# Antibody substitutions against a HIRAN domain-containing protein

The target is a HIRAN domain-containing protein from Finegoldia magna.

Target sequence: MGILSDIVGNKKELWEANLFVNLCPLEIEYAFKKSGGKRHNTIDSKYIEVKKEPNNKYDPRAVAIYAYNVKIGYFYQEDRDEYLLLKNLENPYIVISENDYSENKYRAKFRVTYRSKKKVK

Starting Fv, with heavy (HC) and light (LC) chains each numbered sequentially: VH: EVQLVESGGGLVQPGRSLRLSCTTSGFTFSSHLMSWFRQAPGKGLEWVGFIRSKLRSYTAEYAAFVKGRFTISRDDSRSIAYLQMTSLKPEDTAVYYCSRLEPKYQPFDYWGQGTLVTVSS VL: DILMTQTPLSLSVTPGQPASISCKSSQSLEEAEFFTYLYWYLQKPGQSPQLLIYEASNRASGVPERFSGSGSGTDFTLKIRRVEAEDVGVYYCMQLLQIPATFGQGTKVEIK

Structure prediction before any mutation:
Amino acid sequence: MGILSDIVGNKKELWEANLFVNLCPLEIEYAFKKSGGKRHNTIDSKYIEVKKEPNNKYDPRAVAIYAYNVKIGYFYQEDRDEYLLLKNLENPYIVISENDYSENKYRAKFRVTYRSKKKVK
Amino acid sequence: EVQLVESGGGLVQPGRSLRLSCTTSGFTFSSHLMSWFRQAPGKGLEWVGFIRSKLRSYTAEYAAFVKGRFTISRDDSRSIAYLQMTSLKPEDTAVYYCSRLEPKYQPFDYWGQGTLVTVSS
Amino acid sequence: DILMTQTPLSLSVTPGQPASISCKSSQSLEEAEFFTYLYWYLQKPGQSPQLLIYEASNRASGVPERFSGSGSGTDFTLKIRRVEAEDVGVYYCMQLLQIPATFGQGTKVEIK
Repeated sequence: MGILSDIVGNKKELWEANLFVNLCPLEIEYAFKKSGGKRHNTIDSKYIEVKKEPNNKYDPRAVAIYAYNVKIGYFYQEDRDEYLLLKNLENPYIVISENDYSENKYRAKFRVTYRSKKKVK
Repeated sequence: EVQLVESGGGLVQPGRSLRLSCTTSGFTFSSHLMSWFRQAPGKGLEWVGFIRSKLRSYTAEYAAFVKGRFTISRDDSRSIAYLQMTSLKPEDTAVYYCSRLEPKYQPFDYWGQGTLVTVSS
Repeated sequence: DILMTQTPLSLSVTPGQPASISCKSSQSLEEAEFFTYLYWYLQKPGQSPQLLIYEASNRASGVPERFSGSGSGTDFTLKIRRVEAEDVGVYYCMQLLQIPATFGQGTKVEIK
């Protein structure tokens, strides 16, 4: 069974990425309330969509994040660059938390698992 | 590159007023929360207060020791933040610093060099 | 207000040896298990503060790998694996979970 052991030994592993979101003001308030309106809330993957915007006149590399069918923000440049390297994505979700220092009242992280031989970061 | 330069410090008598300026360049000032800190000679760092951007209606928050004596303001067209100090006490003797906060994950990443305020008879 | 307590307040280290600084907060600095509002700053002699560590464990840009942060909840640690002469100064932990922002008392690190 050496051949099967060798093949299994090269198998990709499951990793996590935690990415910051540059939030849209009004839309994040909507998503916060829709997700429960408590100090911190989780948005399930079924309510999330990530869209590239190649026709964005300000930044054709922009990657937008939608929750409940509204655009809630974009990845920051560093987080976008990491996101674009991820393969075989599973189980994305968003955590929103109230924050006194944020211009939008909130911070949000996008969390996703991916499969790869090595951790991307 | 990102620069912050504090000015307006000096020797003043107790009970008098002084206005500090934080002149900035190299970033979009109007989108940042601006914060003031101080450090008494031989002592630790202490937060003084901050002023939010136009998105949060320029609201400001202050440390309890301020007790209405200081006012933080900003001029977005000139990229300058201000600390107006009144009813100065010897306890207010310190180096005053300004710093910025973006809605990012690395807060107060750049500080000015500070300006010394000495309150003495 | 969240109280931030650093220990030790002073530390004298032989060059090349490790150093460890503790910061304890009066309440948890964690939000939703993903946000940790604990930050470390270094103030070298005669200089303004510089950011070393953000969100407890992440090195800021340009910070050498000998610096590491760890901890969770109310207990946090900054470690310097091998102290160098340029690491002399006062180290501060700071929280941004809530207003007012608060600092620890500072830990002065010296070379002996």

All structures and effects of substitutions described here are computed predictions, not measurements.

## 1. HC L33R and LC E30V

This variant, HC L33R with LC E30V, ranks far below the starting design. HC L33, in CDR-H1, originally rests against target Y101, while LC E30, in CDR-L1, has no stable contact. The variant cannot be placed reliably on the target, so there are no new contacts to interpret.

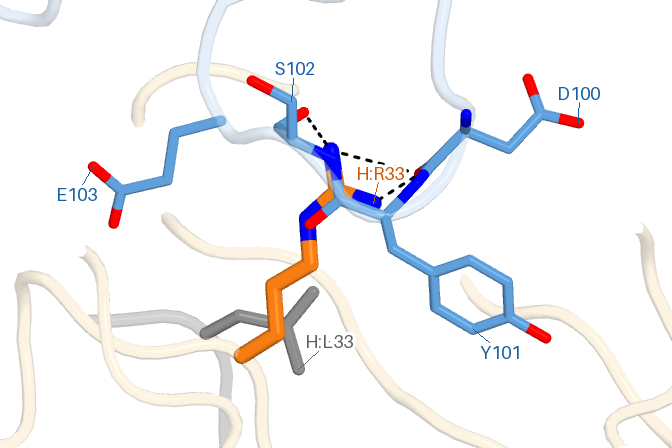
HC L33R near target Y101 and E103, with the old side chain gray, the new one orange and the target blue. Throughout, dashed lines are the polar contacts of just the one model drawn; some don't hold up in repeat predictions, and the text doesn't count them.

## 2. HC L33R

HC L33R alone is predicted to bind far more weakly than the start, and its binding mode is again uncertain. The arginine is therefore enough to cause the loss. In this setting, a long, charged side chain may be a poor replacement for leucine against the ring of target Y101.

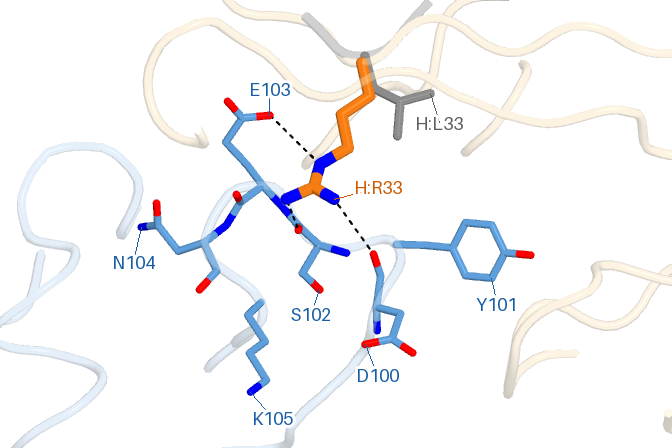
HC L33R beside the target stretch from D100 to K105.

## 3. HC S53R and HC F108S

Together, HC S53R and HC F108S rank higher and become the running best. In CDR-H2, the serine's hydrogen bonds to target E103 give way to a salt bridge and packing, and the arginine also hydrogen-bonds to target N104. HC position 108, in CDR-H3, has no lasting contact before or after.

The charge pairing is a plausible source of the gain, though neither substitution is tested alone. Nearby, HC L33 moves from target Y101 to E103, and framework residue HC W47 meets target Y101.

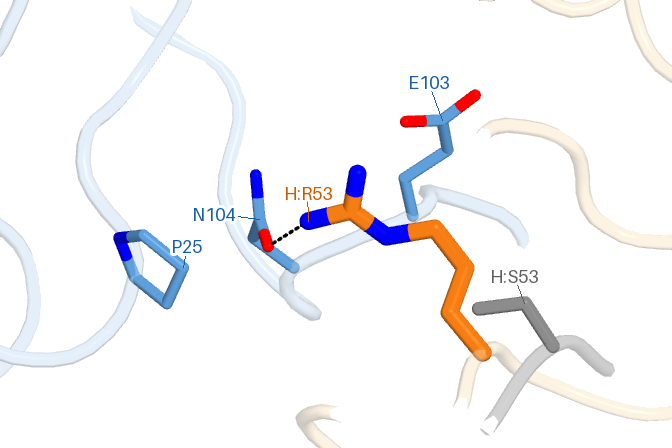
HC S53R with target P25, E103 and N104.

## 4. HC R52D and LC Y37E

Adding HC R52D and LC Y37E is predicted to be harmful. In CDR-H2, the aspartate loses the arginine's hydrogen bond to the target D100 backbone and only grazes target E103. In CDR-L1, the glutamate replaces tyrosine's hydrogen bond to target R107 with a salt bridge. That new charge pair apparently cannot offset the lost ring, the lost backbone bond, or both.

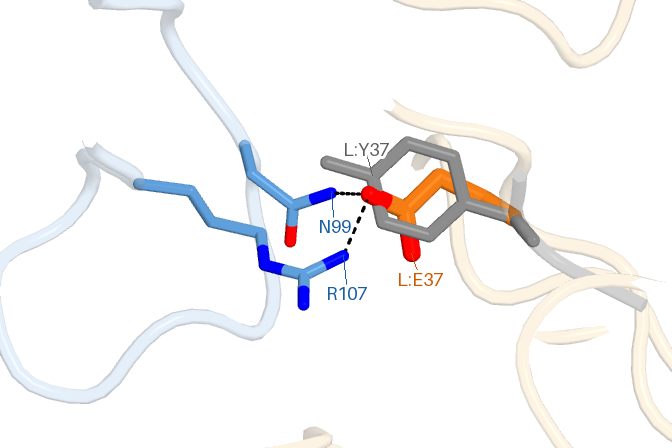
LC Y37E beside target N99 and R107.

## 5. LC Y37F

LC Y37F ranks far below the running best. The tyrosine lies against target N99 and R107 and hydrogen-bonds to the latter, whereas phenylalanine keeps only the packing with R107. LC L96 also loses its backbone bond to target N99. The side chains differ only by a hydroxyl, which probably helps organize this polar patch.

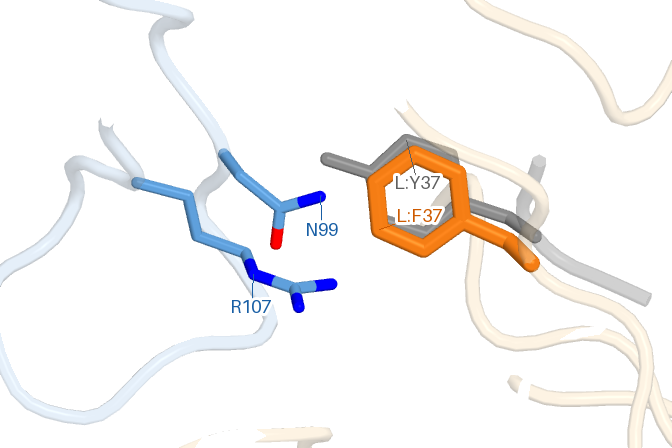
LC Y37F with target N99 and R107.

## 6. HC K104M and LC L97D

With HC K104M and LC L97D, predicted binding is much weaker. HC K104, in CDR-H3, lies against target F20 and Y76 and forms salt bridges with target E78 and D79. LC L97, in CDR-L3, bonds through its backbone to target N99. No dependable complex emerges for the variant. Losing the lysine's charge is a likely cause, but the aspartate may contribute.

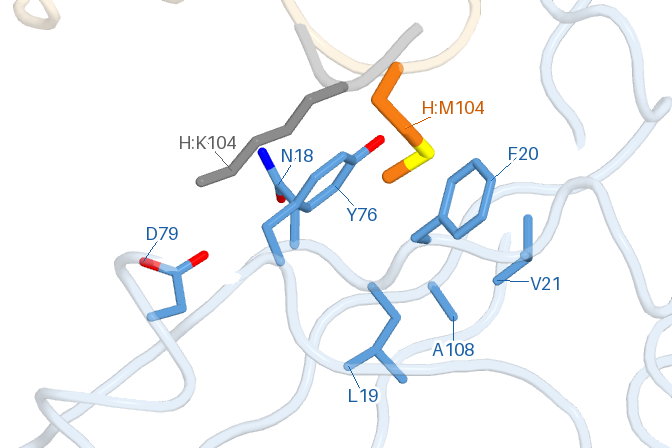
HC K104M among target residues including F20, Y76 and D79.

## 7. HC Q106D and LC F34V

The pair HC Q106D and LC F34V is predicted to be harmless but no better, and is not kept. In CDR-H3, the aspartate exchanges hydrogen bonds to target N99 and R107 for one to S102 and a salt bridge with R107. In CDR-L1, the smaller valine loses target Y93 but still reaches V95, K109 and R111. Both substitutions may be tolerated, or their effects may cancel.

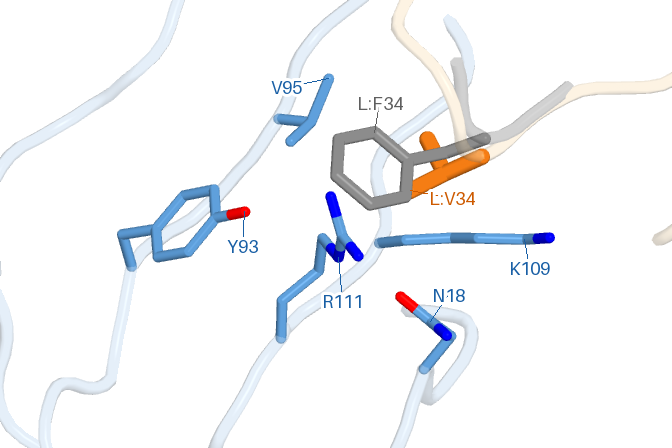
LC F34V facing target Y93, V95, K109 and R111.

## 8. HC R56Y and HC L101Y

Combining HC R56Y with HC L101Y lowers the ranking sharply. HC R56, in CDR-H2, forms a salt bridge with target E29. Tyrosine gives that up while hydrogen-bonding to the target backbone from E103 to K105. The CDR-H3 tyrosine keeps leucine's contact with target Y101 and adds a bond to its backbone.

Elsewhere, the bonds from LC Y37 to target R107 and from LC L96 to target N99 disappear. The new rings may gain local contacts at the expense of the wider fit.

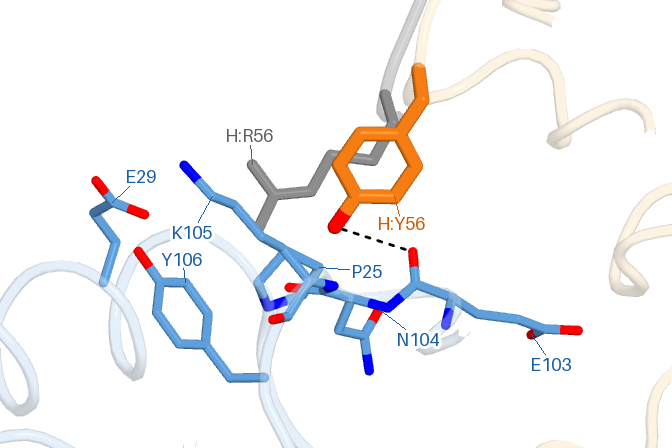
HC R56Y near target E29, E103, N104 and K105.

## 9. HC Q106D and LC A32M

A variant carrying HC Q106D and LC A32M ranks lower than the running best. The aspartate again pairs with target R107. LC A32, in CDR-L1, touches target H40, and methionine extends to N41 and V95 as well. Comparison with variant 7 casts suspicion on the bulkier methionine, although neither variant isolates a substitution.

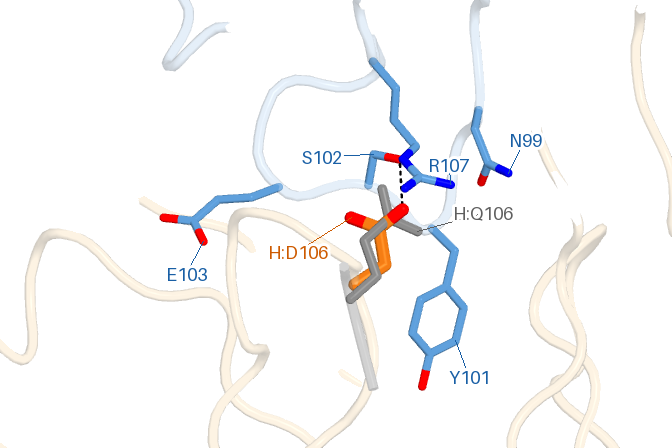
HC Q106D with target N99, S102 and R107.

## 10. HC Q106F and LC F34Y

HC Q106F with LC F34Y leaves the ranking about level, so the running best stands. The phenylalanine gives up glutamine's hydrogen bonds but lies against target N99, Y101, S102 and R107. The tyrosine retains most of the old ring's packing and adds a hydrogen bond to target Y93. Both sites seem to have room for other side chains.

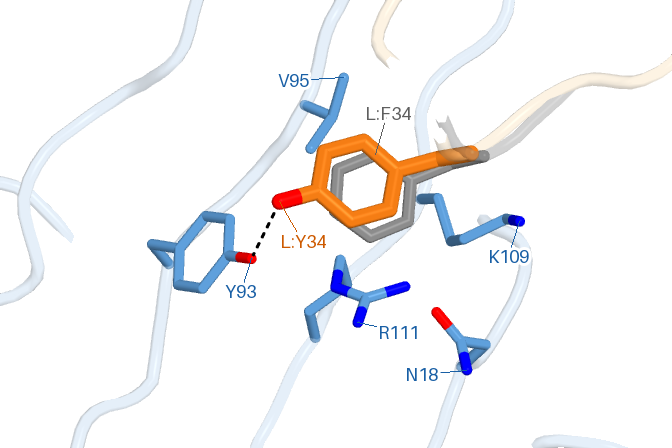
LC F34Y against target Y93, V95, K109 and R111.

## 11. HC L33R

Made alongside HC S53R and HC F108S, HC L33R is predicted to bind more tightly and becomes the running best. The leucine here sits against target S102 and E103. Arginine keeps both contacts and adds a salt bridge with target E103 and a hydrogen bond to the target Y101 backbone. HC R52 also gains a bond to the target E103 backbone.

The same substitution ranks far lower in variant 2. The likely difference is that the intervening substitutions bring this position beside an acidic partner, so a substitution's value depends on its background.

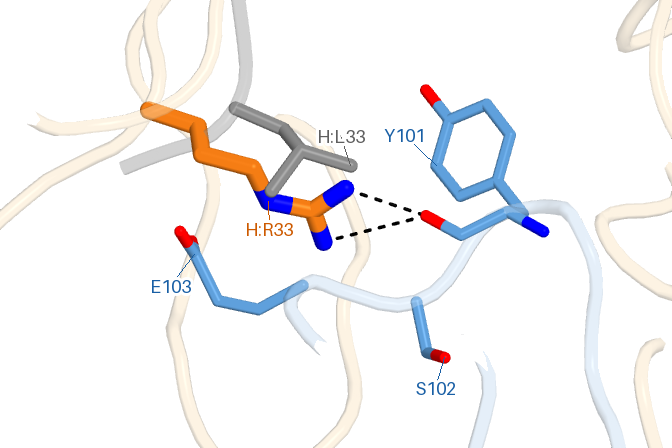
HC L33R with target Y101, S102 and E103.

## 12. HC P107R

HC P107R is predicted to be harmful. Neither side chain at this CDR-H3 position contacts the target consistently, yet hydrogen bonds from HC R52 to target E103 and from LC Y37 to target R107 are lost. The effect looks indirect, perhaps because the rigid proline shapes the loop.

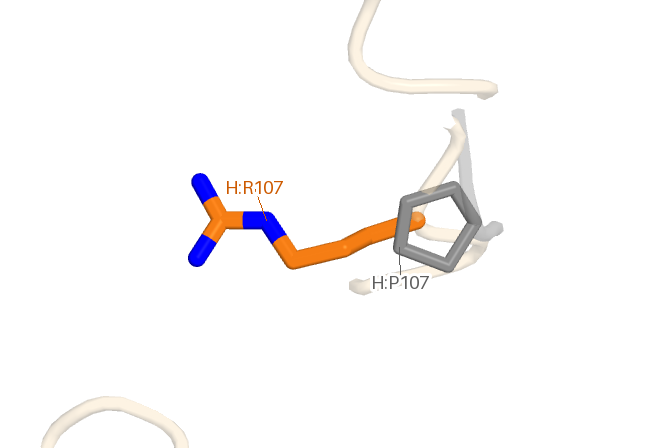
HC P107R, with no target residue near enough to draw.

## 13. HC Y105S and LC L97F

The variant with HC Y105S and LC L97F ranks much lower. HC Y105, in CDR-H3, rests on target F20, whereas serine merely brushes target R107. The LC phenylalanine keeps the backbone bond to target N99 and adds contacts with R39. Lost aromatic packing is a reasonable explanation, but the two effects cannot be separated.

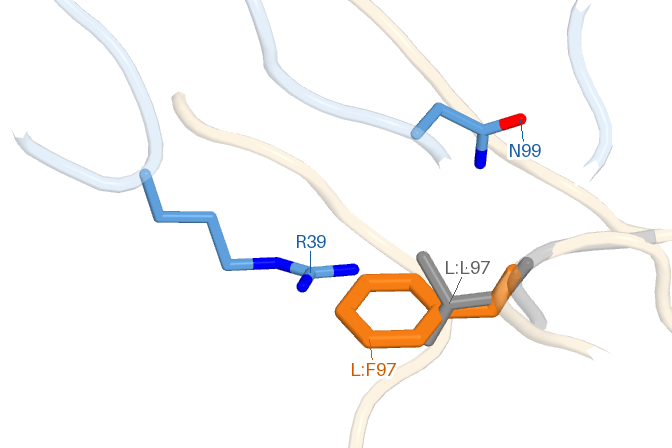
LC L97F beside target R39 and N99.

## 14. HC K104Y

Predicted binding weakens greatly with HC K104Y, and the antibody has no reliable placement. Tyrosine could in principle pack with target F20 and Y76, but it cannot form salt bridges with E78 and D79. As in variant 6, the result suggests that this position needs its positive charge.

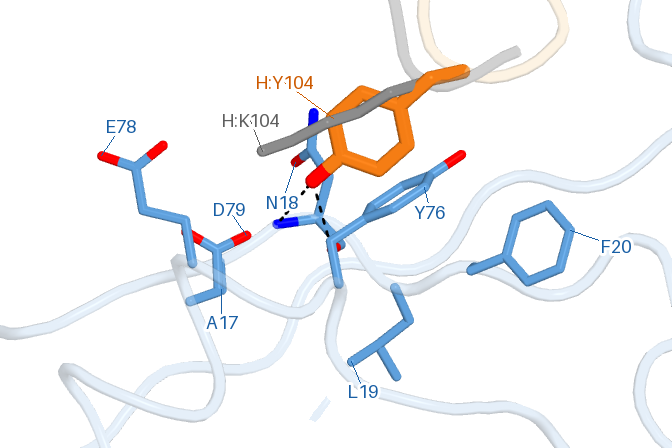
HC K104Y near target F20, Y76, E78 and D79.

## 15. HC S31D

HC S31D makes little difference to the ranking and is not carried forward. Neither serine nor aspartate at this CDR-H1 position holds a contact with the target, which probably explains why the added charge is tolerated.

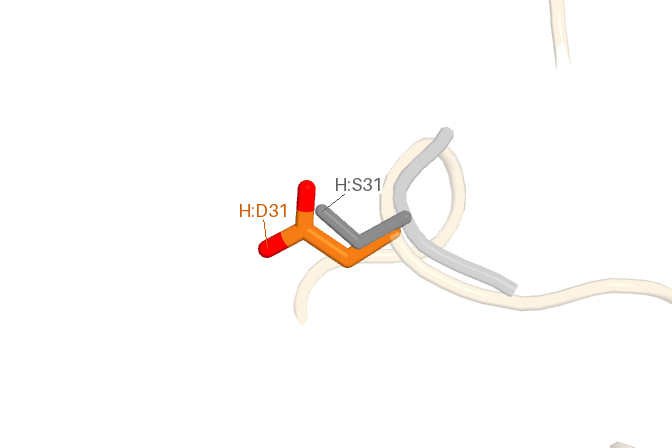
HC S31D, with no target residue within drawing range.

## 16. HC Q106N and LC Y37F

Pairing HC Q106N with LC Y37F gives weaker predicted binding. The shorter asparagine hydrogen-bonds to target S102 instead of N99. The phenylalanine still touches target N99 and R107 but cannot hydrogen-bond to them. This agrees with the role of the hydroxyl inferred from variant 5, though the asparagine's share is unknown.

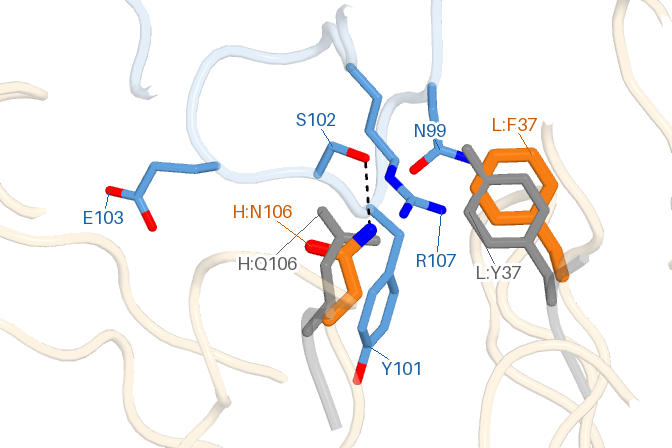
HC Q106N and LC Y37F with target N99, Y101, S102 and R107.

## 17. HC L55I

HC L55I is predicted to be harmless, ranking about level with the running best, which is retained. Both side chains at this CDR-H2 position touch target P25, suggesting that this hydrophobic contact accepts either shape.

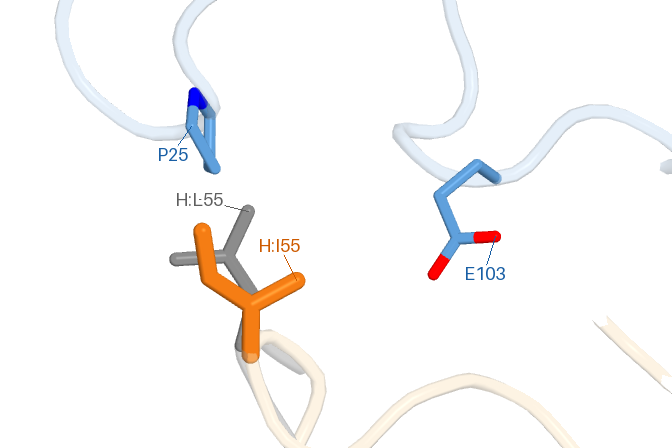
HC L55I near target P25 and E103.

## The final design and what the predictions favor

The best design overall is variant 11, which carries HC L33R, HC S53R and HC F108S and ranks far above the start.

Final sequence: VH: EVQLVESGGGLVQPGRSLRLSCTTSGFTFSSHRMSWFRQAPGKGLEWVGFIRRKLRSYTAEYAAFVKGRFTISRDDSRSIAYLQMTSLKPEDTAVYYCSRLEPKYQPSDYWGQGTLVTVSS VL: DILMTQTPLSLSVTPGQPASISCKSSQSLEEAEFFTYLYWYLQKPGQSPQLLIYEASNRASGVPERFSGSGSGTDFTLKIRRVEAEDVGVYYCMQLLQIPATFGQGTKVEIK

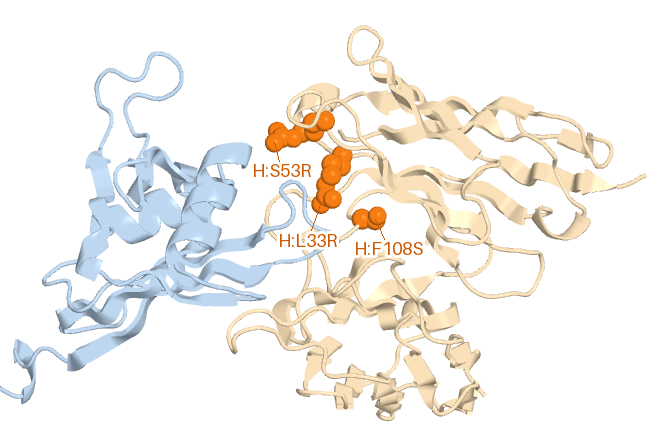
The final complex, with the target pale blue, the binder pale orange and side chains that differ from the start as orange spheres.

The predictions favor positive charge at two acidic sites. Target E103 takes arginines at HC 33 and HC 53, although the first helps only with HC S53R and HC F108S present. Target E78 and D79 favor lysine at HC 104, whose aliphatic stem can also lie against target F20 and Y76. Beside target N99 and R107, the preferred residue at LC 37 is tyrosine, with its hydroxyl intact.

Hydrophobic packing surrounds these polar contacts. HC W47, HC F50 and HC L101 meet target Y101, while HC Y105 and LC F35 meet target F20, though none is tested alone. HC 31 and HC 55 accept the substitutions tried, and HC 106 and LC 34 appear adaptable in some pairings.

The predictions argue against neutralizing HC K104, removing the LC Y37 hydroxyl or putting arginine in place of HC P107. Less certainly, they disfavor shrinking HC Y105, reversing the charge of HC R52, enlarging LC A32 or placing tyrosines at both HC 56 and HC 101. New contacts appear to be worth having only when the key existing ones survive.